# Reshaping a nanobody against a phage tail assembly chaperone

The surface covered by this nanobody was mostly helical, with a hydrophobic patch bordered by charged side chains and loops. It belonged to a phage tail assembly chaperone from Comamonadaceae. All structures and binding effects described here were predicted by computation, and none was measured.

Target sequence: MAKLTLTAKPTFTVTVQIPVLGGGTEPVRFTFKAKRRSEFSDWLKELTENPGGRKDEEIVQEIASGWELEEAFNEKNIAELNELYPGASRAIVAAYINEYTGAKAGN

Starting nanobody: QVQLVESGGGLVQPRGSLRLSCAASGFVSDLFKVSWYRQAPGKEREMVSTIMINNGGTNYSDSVKGRFTISRDNAKNTVYLHMNSLKPEDTAVYYCNAPGWRVSPWGQGTQVTVSS

Co-folded model of the target and the binder:
């Protein structure tokens, strides 16, 4: 159990449930970038209110730095994930948001 | 696209209760959360309560904790704000907002007036 300090860890990991065509989900562990609360708020506001020309894979790279898939974590492979699993980026982003809202699992 | 419609506002006596509704229509699967905000005359809009769509987690501003409860009826795609122990300072227009994947719809608002 890690002791709480005022020195933030730069990343954290979350298992994301990726929707699969035909139903169900598959778990994929992601390494996320730790944003300060204020930076997260600004990022979320930009995502929801200014949909701009940013690609889904760019949005994912704004919040994540790795995954436990065999393929390298990069823009090309994130785009391929989205092509094969159309809800993937949304699921990744939703999992990230949950960490900042304090939402209880299963509630 | 997602549309939000608030209802349930009105005039109420202090210590009274009201239930606001935020009904969502359209592609609701894109939504991450539903938040209630309020804006009193001459004041900034402020967050009141939030419910997360994917896991039901809730959050409240300090000014309403213990008095207000946010809930969701999935069958009706409706989020409720149950307001109890109302005070004159709760007088405001209440708005629901539902940030989601590349969308952040707002309702038109519903007036709540608590007479002093």
């Amino acid at each position: 159990m890690a002791k709480l300090t005022l020195t933030a860890k730069p990343t954290f990991t979350v298992t994301v449930q990726i929707p699969v065509l035909g139903g169900g989900t598959e778990p994929v562990r992601f390494t996320f970038k730790a944003k300060r609360r204020s930076e997260f708020s600004d990022w979320l506001k930009e995502l929801t209110e200014n949909p701009g020309g940013r690609k889904d894979e760019e949005i994912v790279q704004e919040i994540a730095s790795g995954w436990e898939l065999e393929e390298a974590f990069n823009e090309k492979n994130i785009a391929e994930l989205n092509e094969l699993y159309p809800g993937a980026s949304r699921a990744i982003v939703a999992a990230y948001i949950n960490e900042y809202t304090g939402a209880k699992a299963g509630n | 696209q997602v549309q939000l419609v608030e209802s349930g506002g009105g005039l109420v006596q202090p210590r009274g209760s009201l239930r606001l509704s935020c009904a969502a229509s359209g592609f609701v699967s894109d939504l991450f959360k539903v938040s209630w905000y309020r804006q009193a005359p001459g004041k900034e809009r402020e967050m009141v309560s939030t419910i997360m769509i994917n896991n039901g987690g809730t959050n409240y501003s300090d000014s309403v904790k213990g008095r207000f409860t946010i809930s969701r009826d999935n069958a009706k795609n409706t989020v409720y704000l149950h307001m109890n122990s109302l005070k004159p300072e709760d007088t405001a227009v209440y708005y629901c907002n539902a940030p989601g994947w590349r969308v952040s719809p707002w309702g038109q608002g519903t007036q709540v007036t608590v007479s002093s």

Numbering runs sequentially along each chain and follows no antibody scheme. At the start, the binder's Phe32 in CDR1 and Trp101 in CDR3 lay against the patch around target Val93, while CDR2 met target Asn98 and Thr101. Each mutant was made from the best design so far, and its mutations were kept only if it ranked higher.

## F32Y and G56P

The predicted outcome of F32Y with G56P was a loss of binding. Phe32 had rested on target Val93, Ala94 and Ile97, while Gly56 in CDR2 had no steady partner. The mutant could not be placed with confidence. Either a hydroxyl on a hydrophobic surface or a proline stiffening the loop could have been responsible.

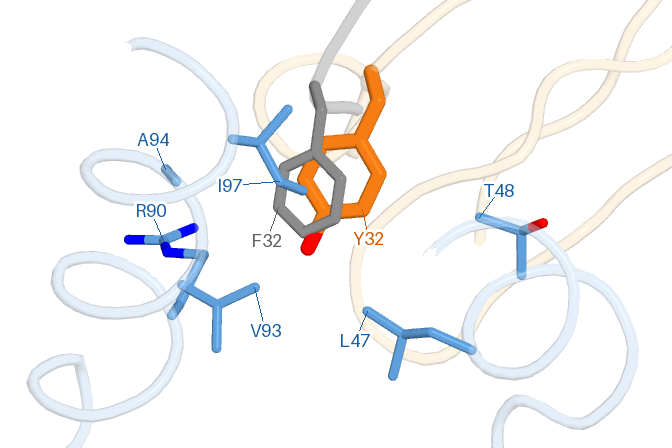
F32Y, with the old side chain in gray, the new one in orange, and target residues including Val93, Ala94 and Ile97 in blue. Here and below, any dashes link polar atoms that lie close in one sampled model; the discussion ignores those that don't recur across predictions.

## D30E and N54D

Within the binder, D30E and N54D increased predicted affinity, and both were kept. Asn54 in CDR2 had hydrogen-bonded to target Asn98, whereas Asp54 formed a salt bridge with target Arg90. Phe32 also gained contact with that arginine, although Arg102 lost a hydrogen bond to the backbone of target Pro51. Position 30 in CDR1 only grazed Arg90 before and after, so the new charge pair seemed the likelier cause, though it was not tested alone.

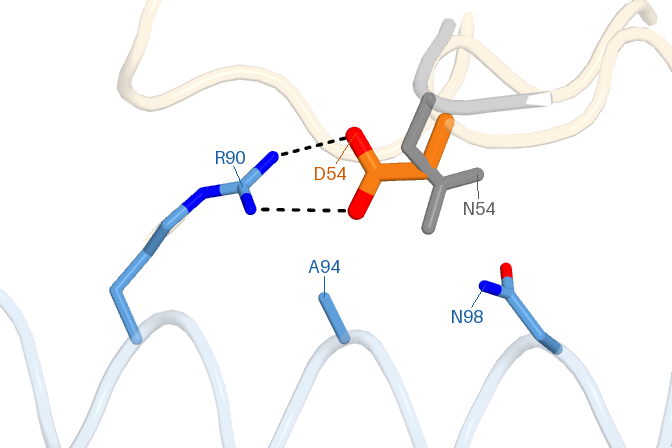
N54D beside target Arg90, Ala94 and Asn98.

## S29F

As a result of S29F, predicted affinity fell sharply. The backbone of Ser29 in CDR1 had hydrogen-bonded to target Arg90, and the mutant had no reliable binding geometry. A bulky ring may have disturbed the loop shape that presented this backbone.

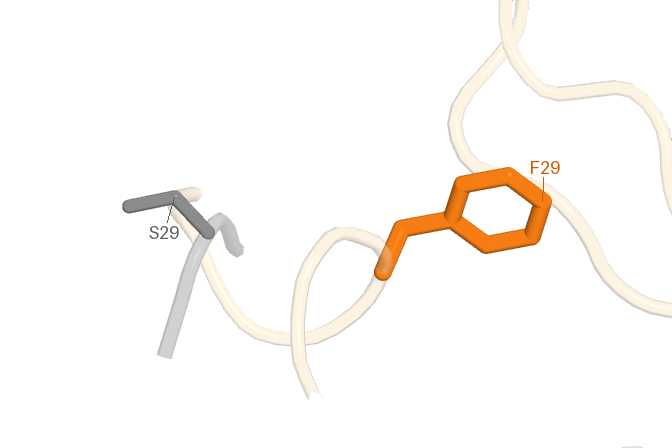
S29F laid onto the earlier design's pose, with no target residue near enough to draw.

## N55H

N55H amounted to a downgrade in modelled binding. Asn55 in CDR2 had leaned on target Ala103, but histidine gave up that contact and merely brushed target Asn98. The ring probably fitted this spot less well than the smaller amide.

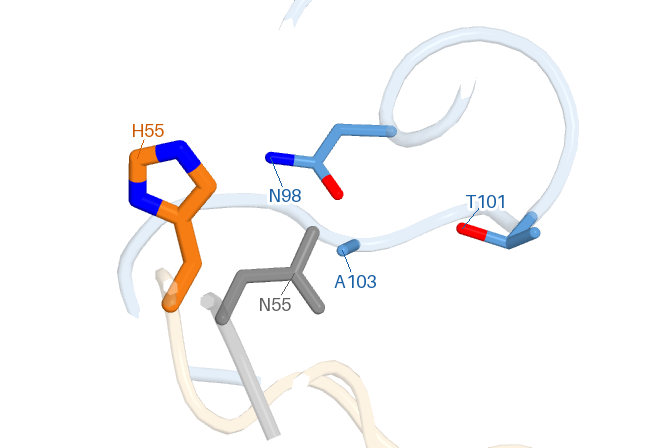
N55H near target Asn98, Thr101 and Ala103.

## N55H and G100P

The computed outcome of N55H with G100P was a large loss. Asn55 had touched target Ala103, and Gly100 in CDR3 had skimmed target Thr48, but no convincing complex remained. Since N55H alone cost less, proline probably added harm by restricting the CDR3 backbone.

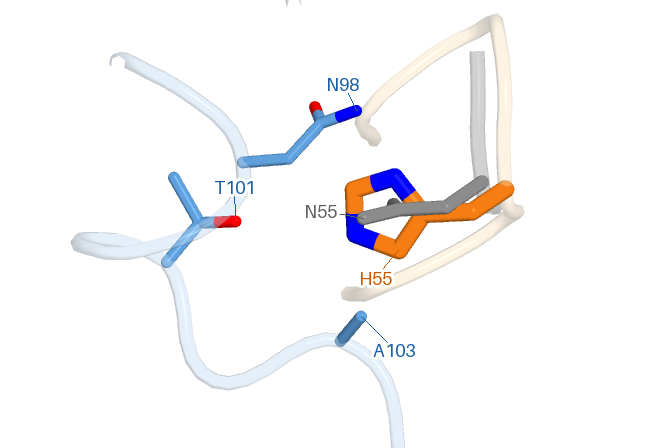
N55H laid onto the earlier design's pose, with target Asn98, Thr101 and Ala103.

## W101Y and S104N

Within CDR3, W101Y and S104N raised the expected affinity, and both were carried forward. Tyr101 kept the tryptophan's contacts with target Asp56, Ile59, Ser89, Arg90 and Val93, reached Leu47 and hydrogen-bonded to Asp56. Ser104 had by then only rested against target Thr48. Asn104 added a backbone-to-backbone hydrogen bond there, and both touched and hydrogen-bonded to target Glu49. Each mutation supplied a polar partner for an acidic residue, so either or both may have helped.

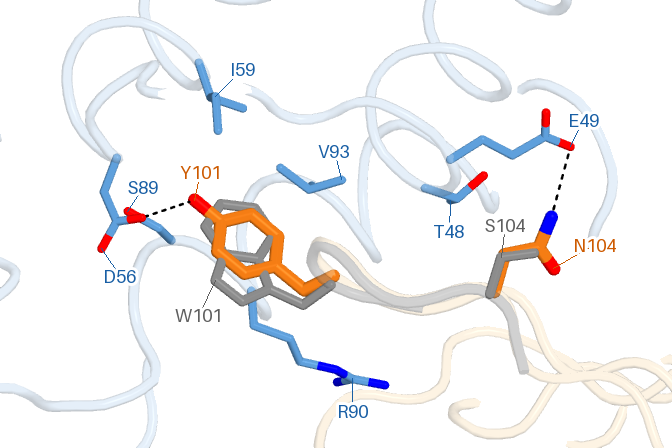
W101Y and S104N among target residues including Thr48, Glu49, Asp56 and Ile59.

## T58I and R102S

With T58I and R102S, predicted affinity dropped steeply. Thr58 in CDR2 had no steady contact at this stage. Arg102 in CDR3 had lain against target Pro51, hydrogen-bonded to the backbone of target Arg54 and formed a salt bridge with target Asp56. Serine has neither that reach nor that charge, which may explain the mutant's uncertain placement, although T58I could have contributed.

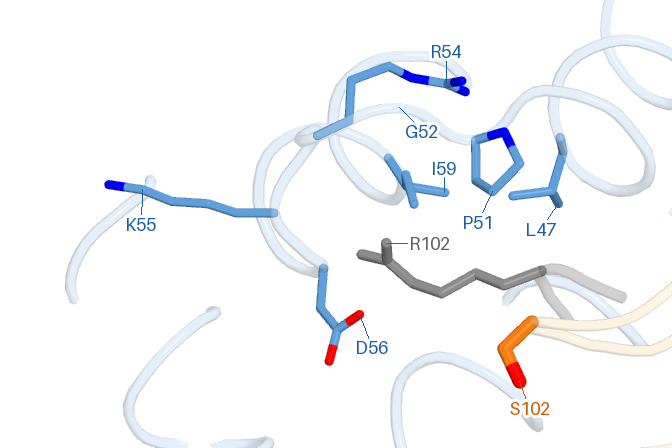
R102S laid onto the earlier design's pose, near target Pro51, Arg54 and Asp56.

## M52Q and P99L

M52Q with P99L was a step down in predicted binding. Met52 in CDR2 had rested on target Thr101, while the more polar glutamine only skimmed Asn98, Gly102 and Ala103. In CDR3, position 99 traded target Thr48 for Leu44. Arg102 regained its bond to target Pro51, but Tyr101 lost target Leu47, and Asn104 lost its hydrogen bonds to target Thr48 and Glu49. Removing the proline may have rearranged the loop.

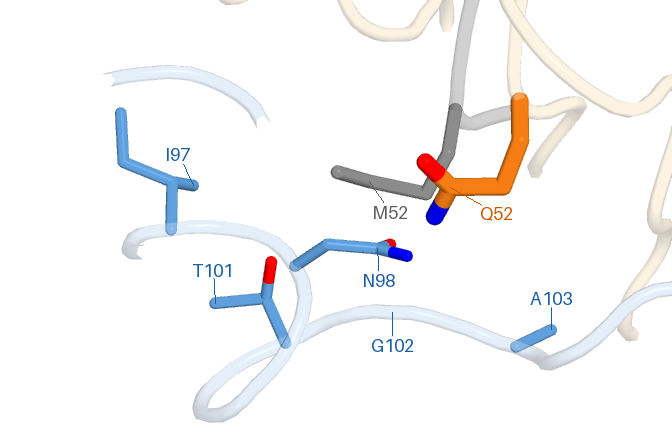
M52Q beside target Asn98, Thr101, Gly102 and Ala103.

## S29T and D54E

For engagement of the target, the predicted outcome of S29T with D54E was a heavy loss. Thr29 lacked the serine's backbone bond to target Arg90, and Glu54 gave up the salt bridge, only grazing target Asn98. The binder's Leu31 and Phe32 lost their hold on Arg90 too. Even these conservative mutations undid the network, suggesting that it depended on side-chain size and shape.

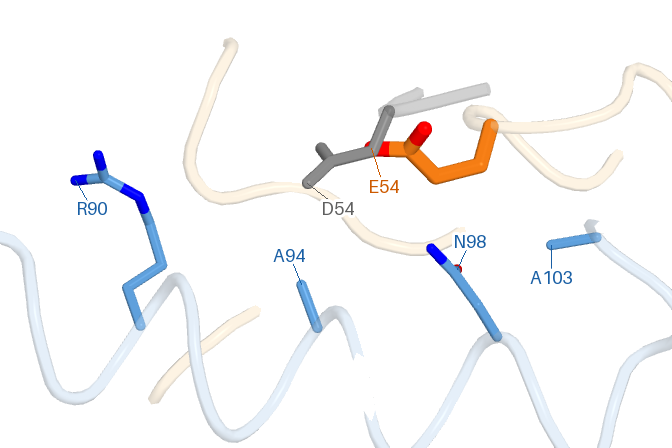
D54E with target Arg90, Ala94, Asn98 and Ala103.

## V103Y

The V103Y change greatly decreased the binder's computed affinity. Val103 in CDR3 had made only glancing contact with target Thr48, yet the mutant found no dependable pose. The contacts did not explain so large an effect.

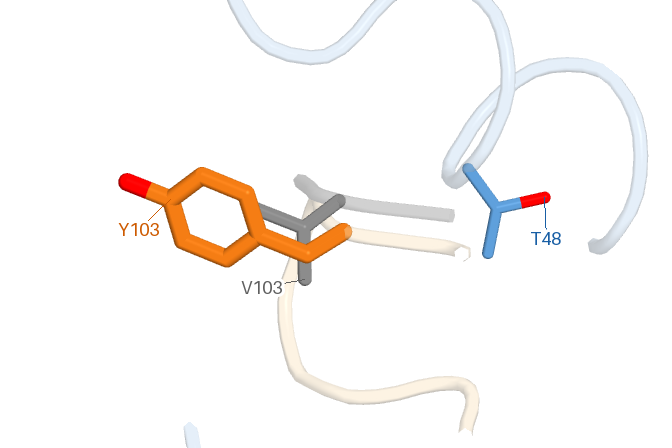
V103Y beside target Thr48.

## D54F and G57A

As a result of D54F and G57A, expected affinity decreased greatly. Phe54 settled against target Ala94 but could not replace the salt bridge to Arg90. Its CDR2 neighbor at position 57 had no steady contact in either form. Leu31 and Phe32 again let go of target Arg90, and Asn104 lost its backbone bond to target Thr48. The new hydrophobic contact apparently did not make up for these losses.

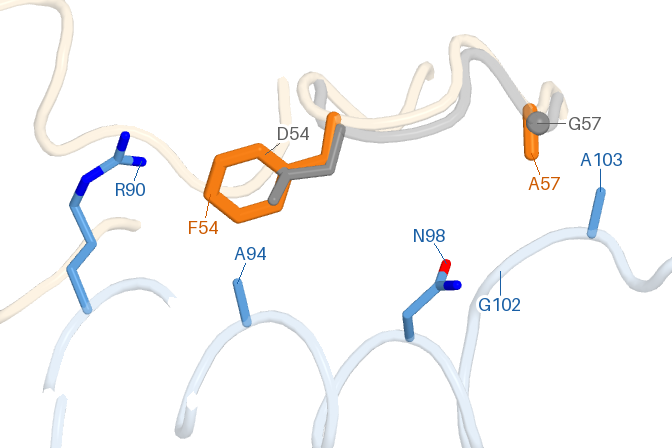
D54F and G57A near target Arg90, Ala94 and Ala103.

## E30N and Y101W

E30N with Y101W counted as a predicted downgrade. Position 30 still only brushed target Arg90. Trp101 covered the same residues as tyrosine but lacked the hydrogen bond to target Asp56. Met52 gained contact with target Asn98, and the backbone bond to target Thr48 passed from Asn104 to Val103. The result fitted a useful role for the tyrosine hydroxyl, although losing a negative charge near Arg90 may also have mattered.

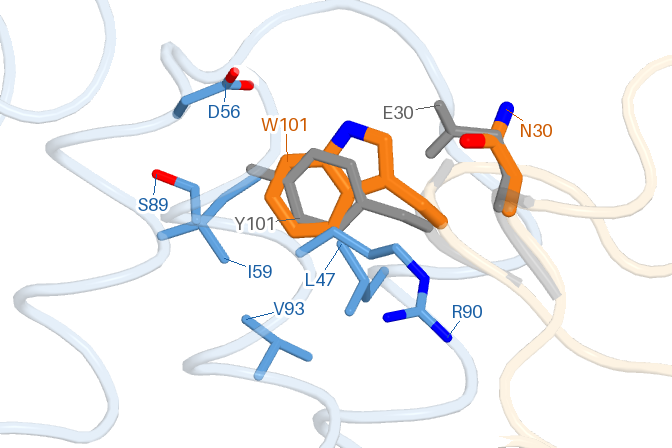
Y101W and E30N with target residues including Asp56, Ile59 and Arg90.

## V103G

The modelled outcome of V103G was a severe loss of binding. A light touch on target Thr48 gave way to an uncertain complex. With both tyrosine and glycine faring badly, valine's compact, branched side chain may have been supporting the shape of CDR3.

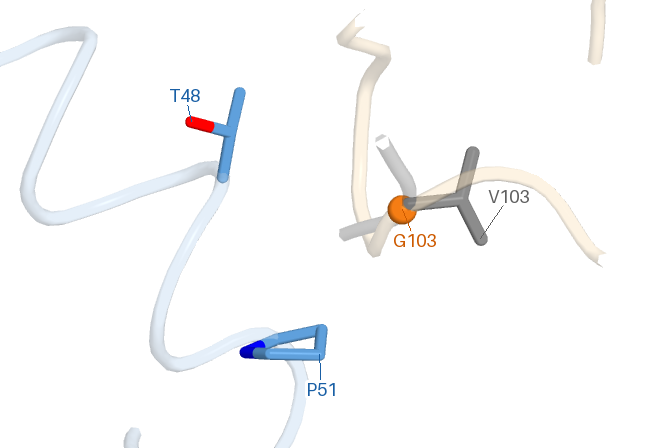
V103G near target Thr48 and Pro51.

## F32T

Within CDR1, F32T sharply lowered predicted affinity. Phe32 had spanned target Arg90, Val93, Ala94 and Ile97, and without it the binder could not be reliably positioned. Threonine was probably too small and polar to cover this helix face.

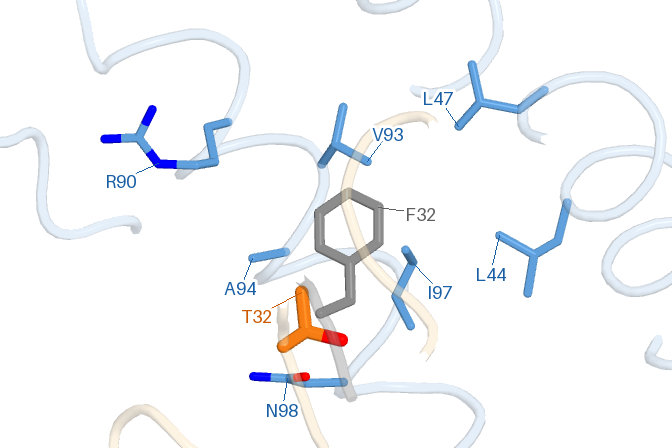
F32T among target residues including Arg90, Val93, Ala94 and Ile97.

## K33F

As a result of K33F, predicted affinity increased, and this mutant became the best design so far. Lys33 in CDR1 had no steady partner, whereas Phe33 lay against target Leu44. Replacing a flexible, charged side chain with a ring plausibly extended the hydrophobic contact next to Phe32.

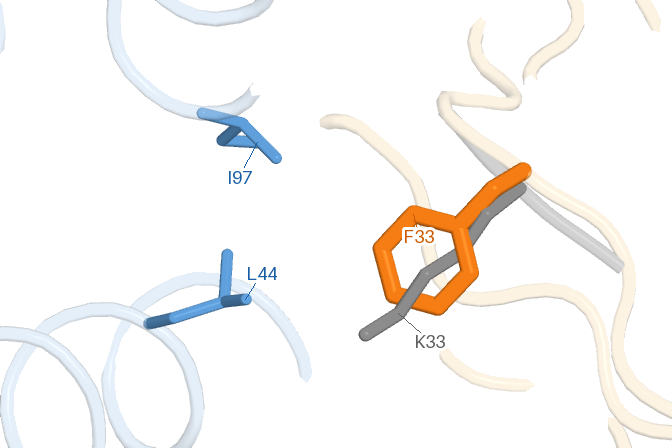
K33F beside target Leu44 and Ile97.

## Y101K

Y101K was a major downgrade to computed binding. Tyr101 had touched target Leu47, Ile59 and Val93, among others, while hydrogen-bonding to Asp56. Lysine might in principle have paired with that aspartate, but no trustworthy pose emerged. The site seemed to need the broad ring that tyrosine and tryptophan both offered.

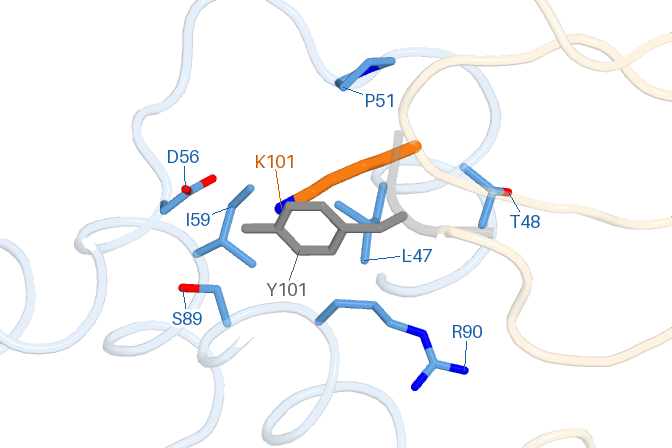
Y101K laid onto the earlier design's pose, near target Leu47, Asp56 and Ile59.

## F32H and D54F

The expected outcome of F32H with D54F was a large loss of engagement. Phe32 had covered the helix around target Val93, and Asp54 had paired with target Arg90. The mutant's placement was unresolved. It put a polar ring at a hydrophobic site and a hydrophobic ring at a charged one, and either could have hurt.

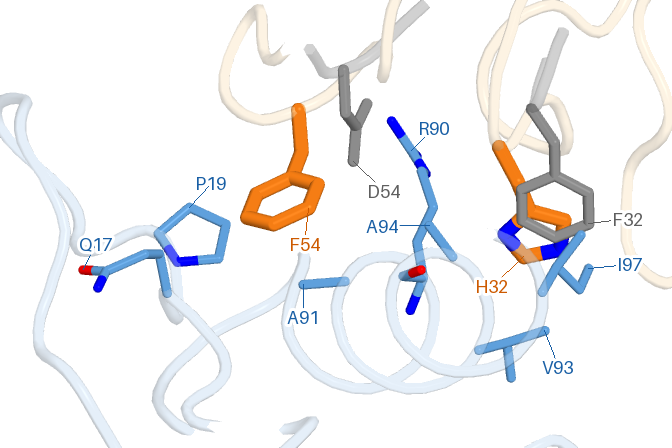
F32H and D54F with target residues including Arg90, Val93 and Ile97.

## F32W and D54N

Together, F32W and D54N greatly reduced the binder's predicted affinity. The pose shifted, with Trp32 keeping target Val93 and Ile97 but exchanging Arg90 and Ala94 for Leu44 and Leu47. Asn54 bonded to target Asn98 in place of the salt bridge, Ser29 and Leu31 lost their backbone bonds to target Arg90, and the CDR3 hydrogen bonds were rearranged. Releasing that arginine again seemed costly.

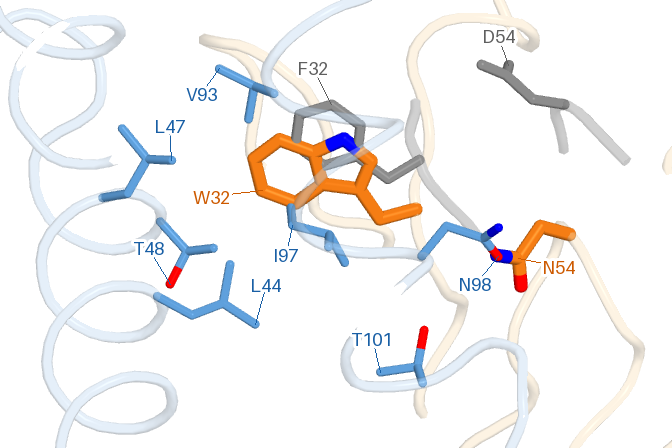
F32W and D54N near target Leu44, Leu47, Ile97 and Asn98.

## G57W and T58Y

With G57W and T58Y, modelled affinity fell a long way. In CDR2, Gly57 had skimmed target Ala103 and Ala105, and Thr58 had shared a backbone hydrogen bond with target Lys104. In a shifted pose, Trp57 met target Leu44 and Thr101, and Tyr58 met target Gly106. Phe32 and Phe33 found new partners, but Phe32 left target Ala94 and Ile97, and Ser29 lost its bond to target Arg90. The added bulk may have pushed the binder out of its earlier fit.

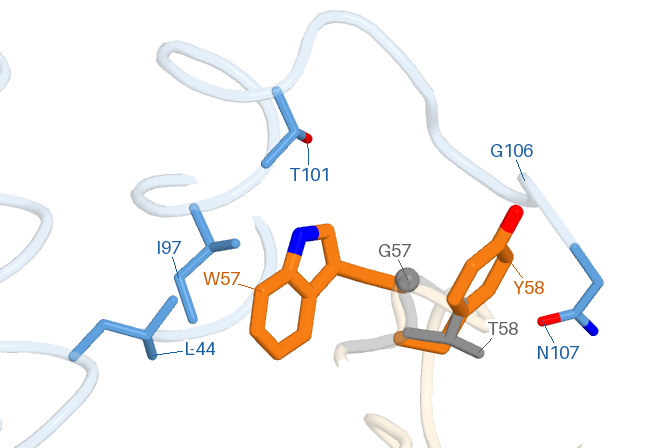
G57W and T58Y, with the old binder laid onto the new pose, near target Leu44, Thr101 and Gly106.

## The design with D30E, K33F, N54D, W101Y and S104N

The best design overall was the K33F mutant, which also carried D30E, N54D, W101Y and S104N. It was predicted to bind far better than the starting nanobody, and its interface was modelled with confidence.

Final sequence: QVQLVESGGGLVQPRGSLRLSCAASGFVSELFFVSWYRQAPGKEREMVSTIMIDNGGTNYSDSVKGRFTISRDNAKNTVYLHMNSLKPEDTAVYYCNAPGYRVNPWGQGTQVTVSS

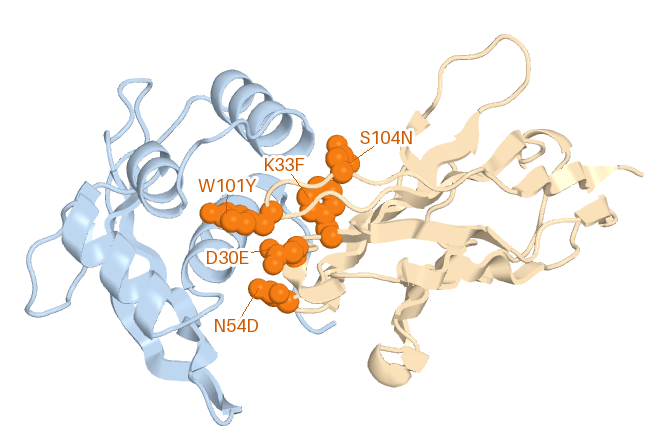
The final complex, with the target in pale blue, the binder in pale orange and side chains that differ from the start as orange spheres.

## What this target wanted from a binder

The predictions favored aromatic side chains over the hydrophobic patch: Phe32 on target Val93, Ala94 and Ile97, Phe33 on target Leu44, and Tyr101 on target Leu47 and Ile59, with a hydrogen bond to Asp56.

Around that core they favored well-placed polar partners. Target Arg90 was held by the short, acidic Asp54 and the backbones of Ser29 and Leu31. The long, basic Arg102 paired with target Asp56, and Asn104 bonded to target Thr48 and Glu49.

The predictions disfavored bulk at binder position 29, histidine at 55, loss of the ring at 32 or 101, and either tested replacement of Val103. Mutants that replaced Asp54, introduced proline at 56 or 100, or put large rings at 57 and 58 also fared worse, although those mutations were only tested in pairs.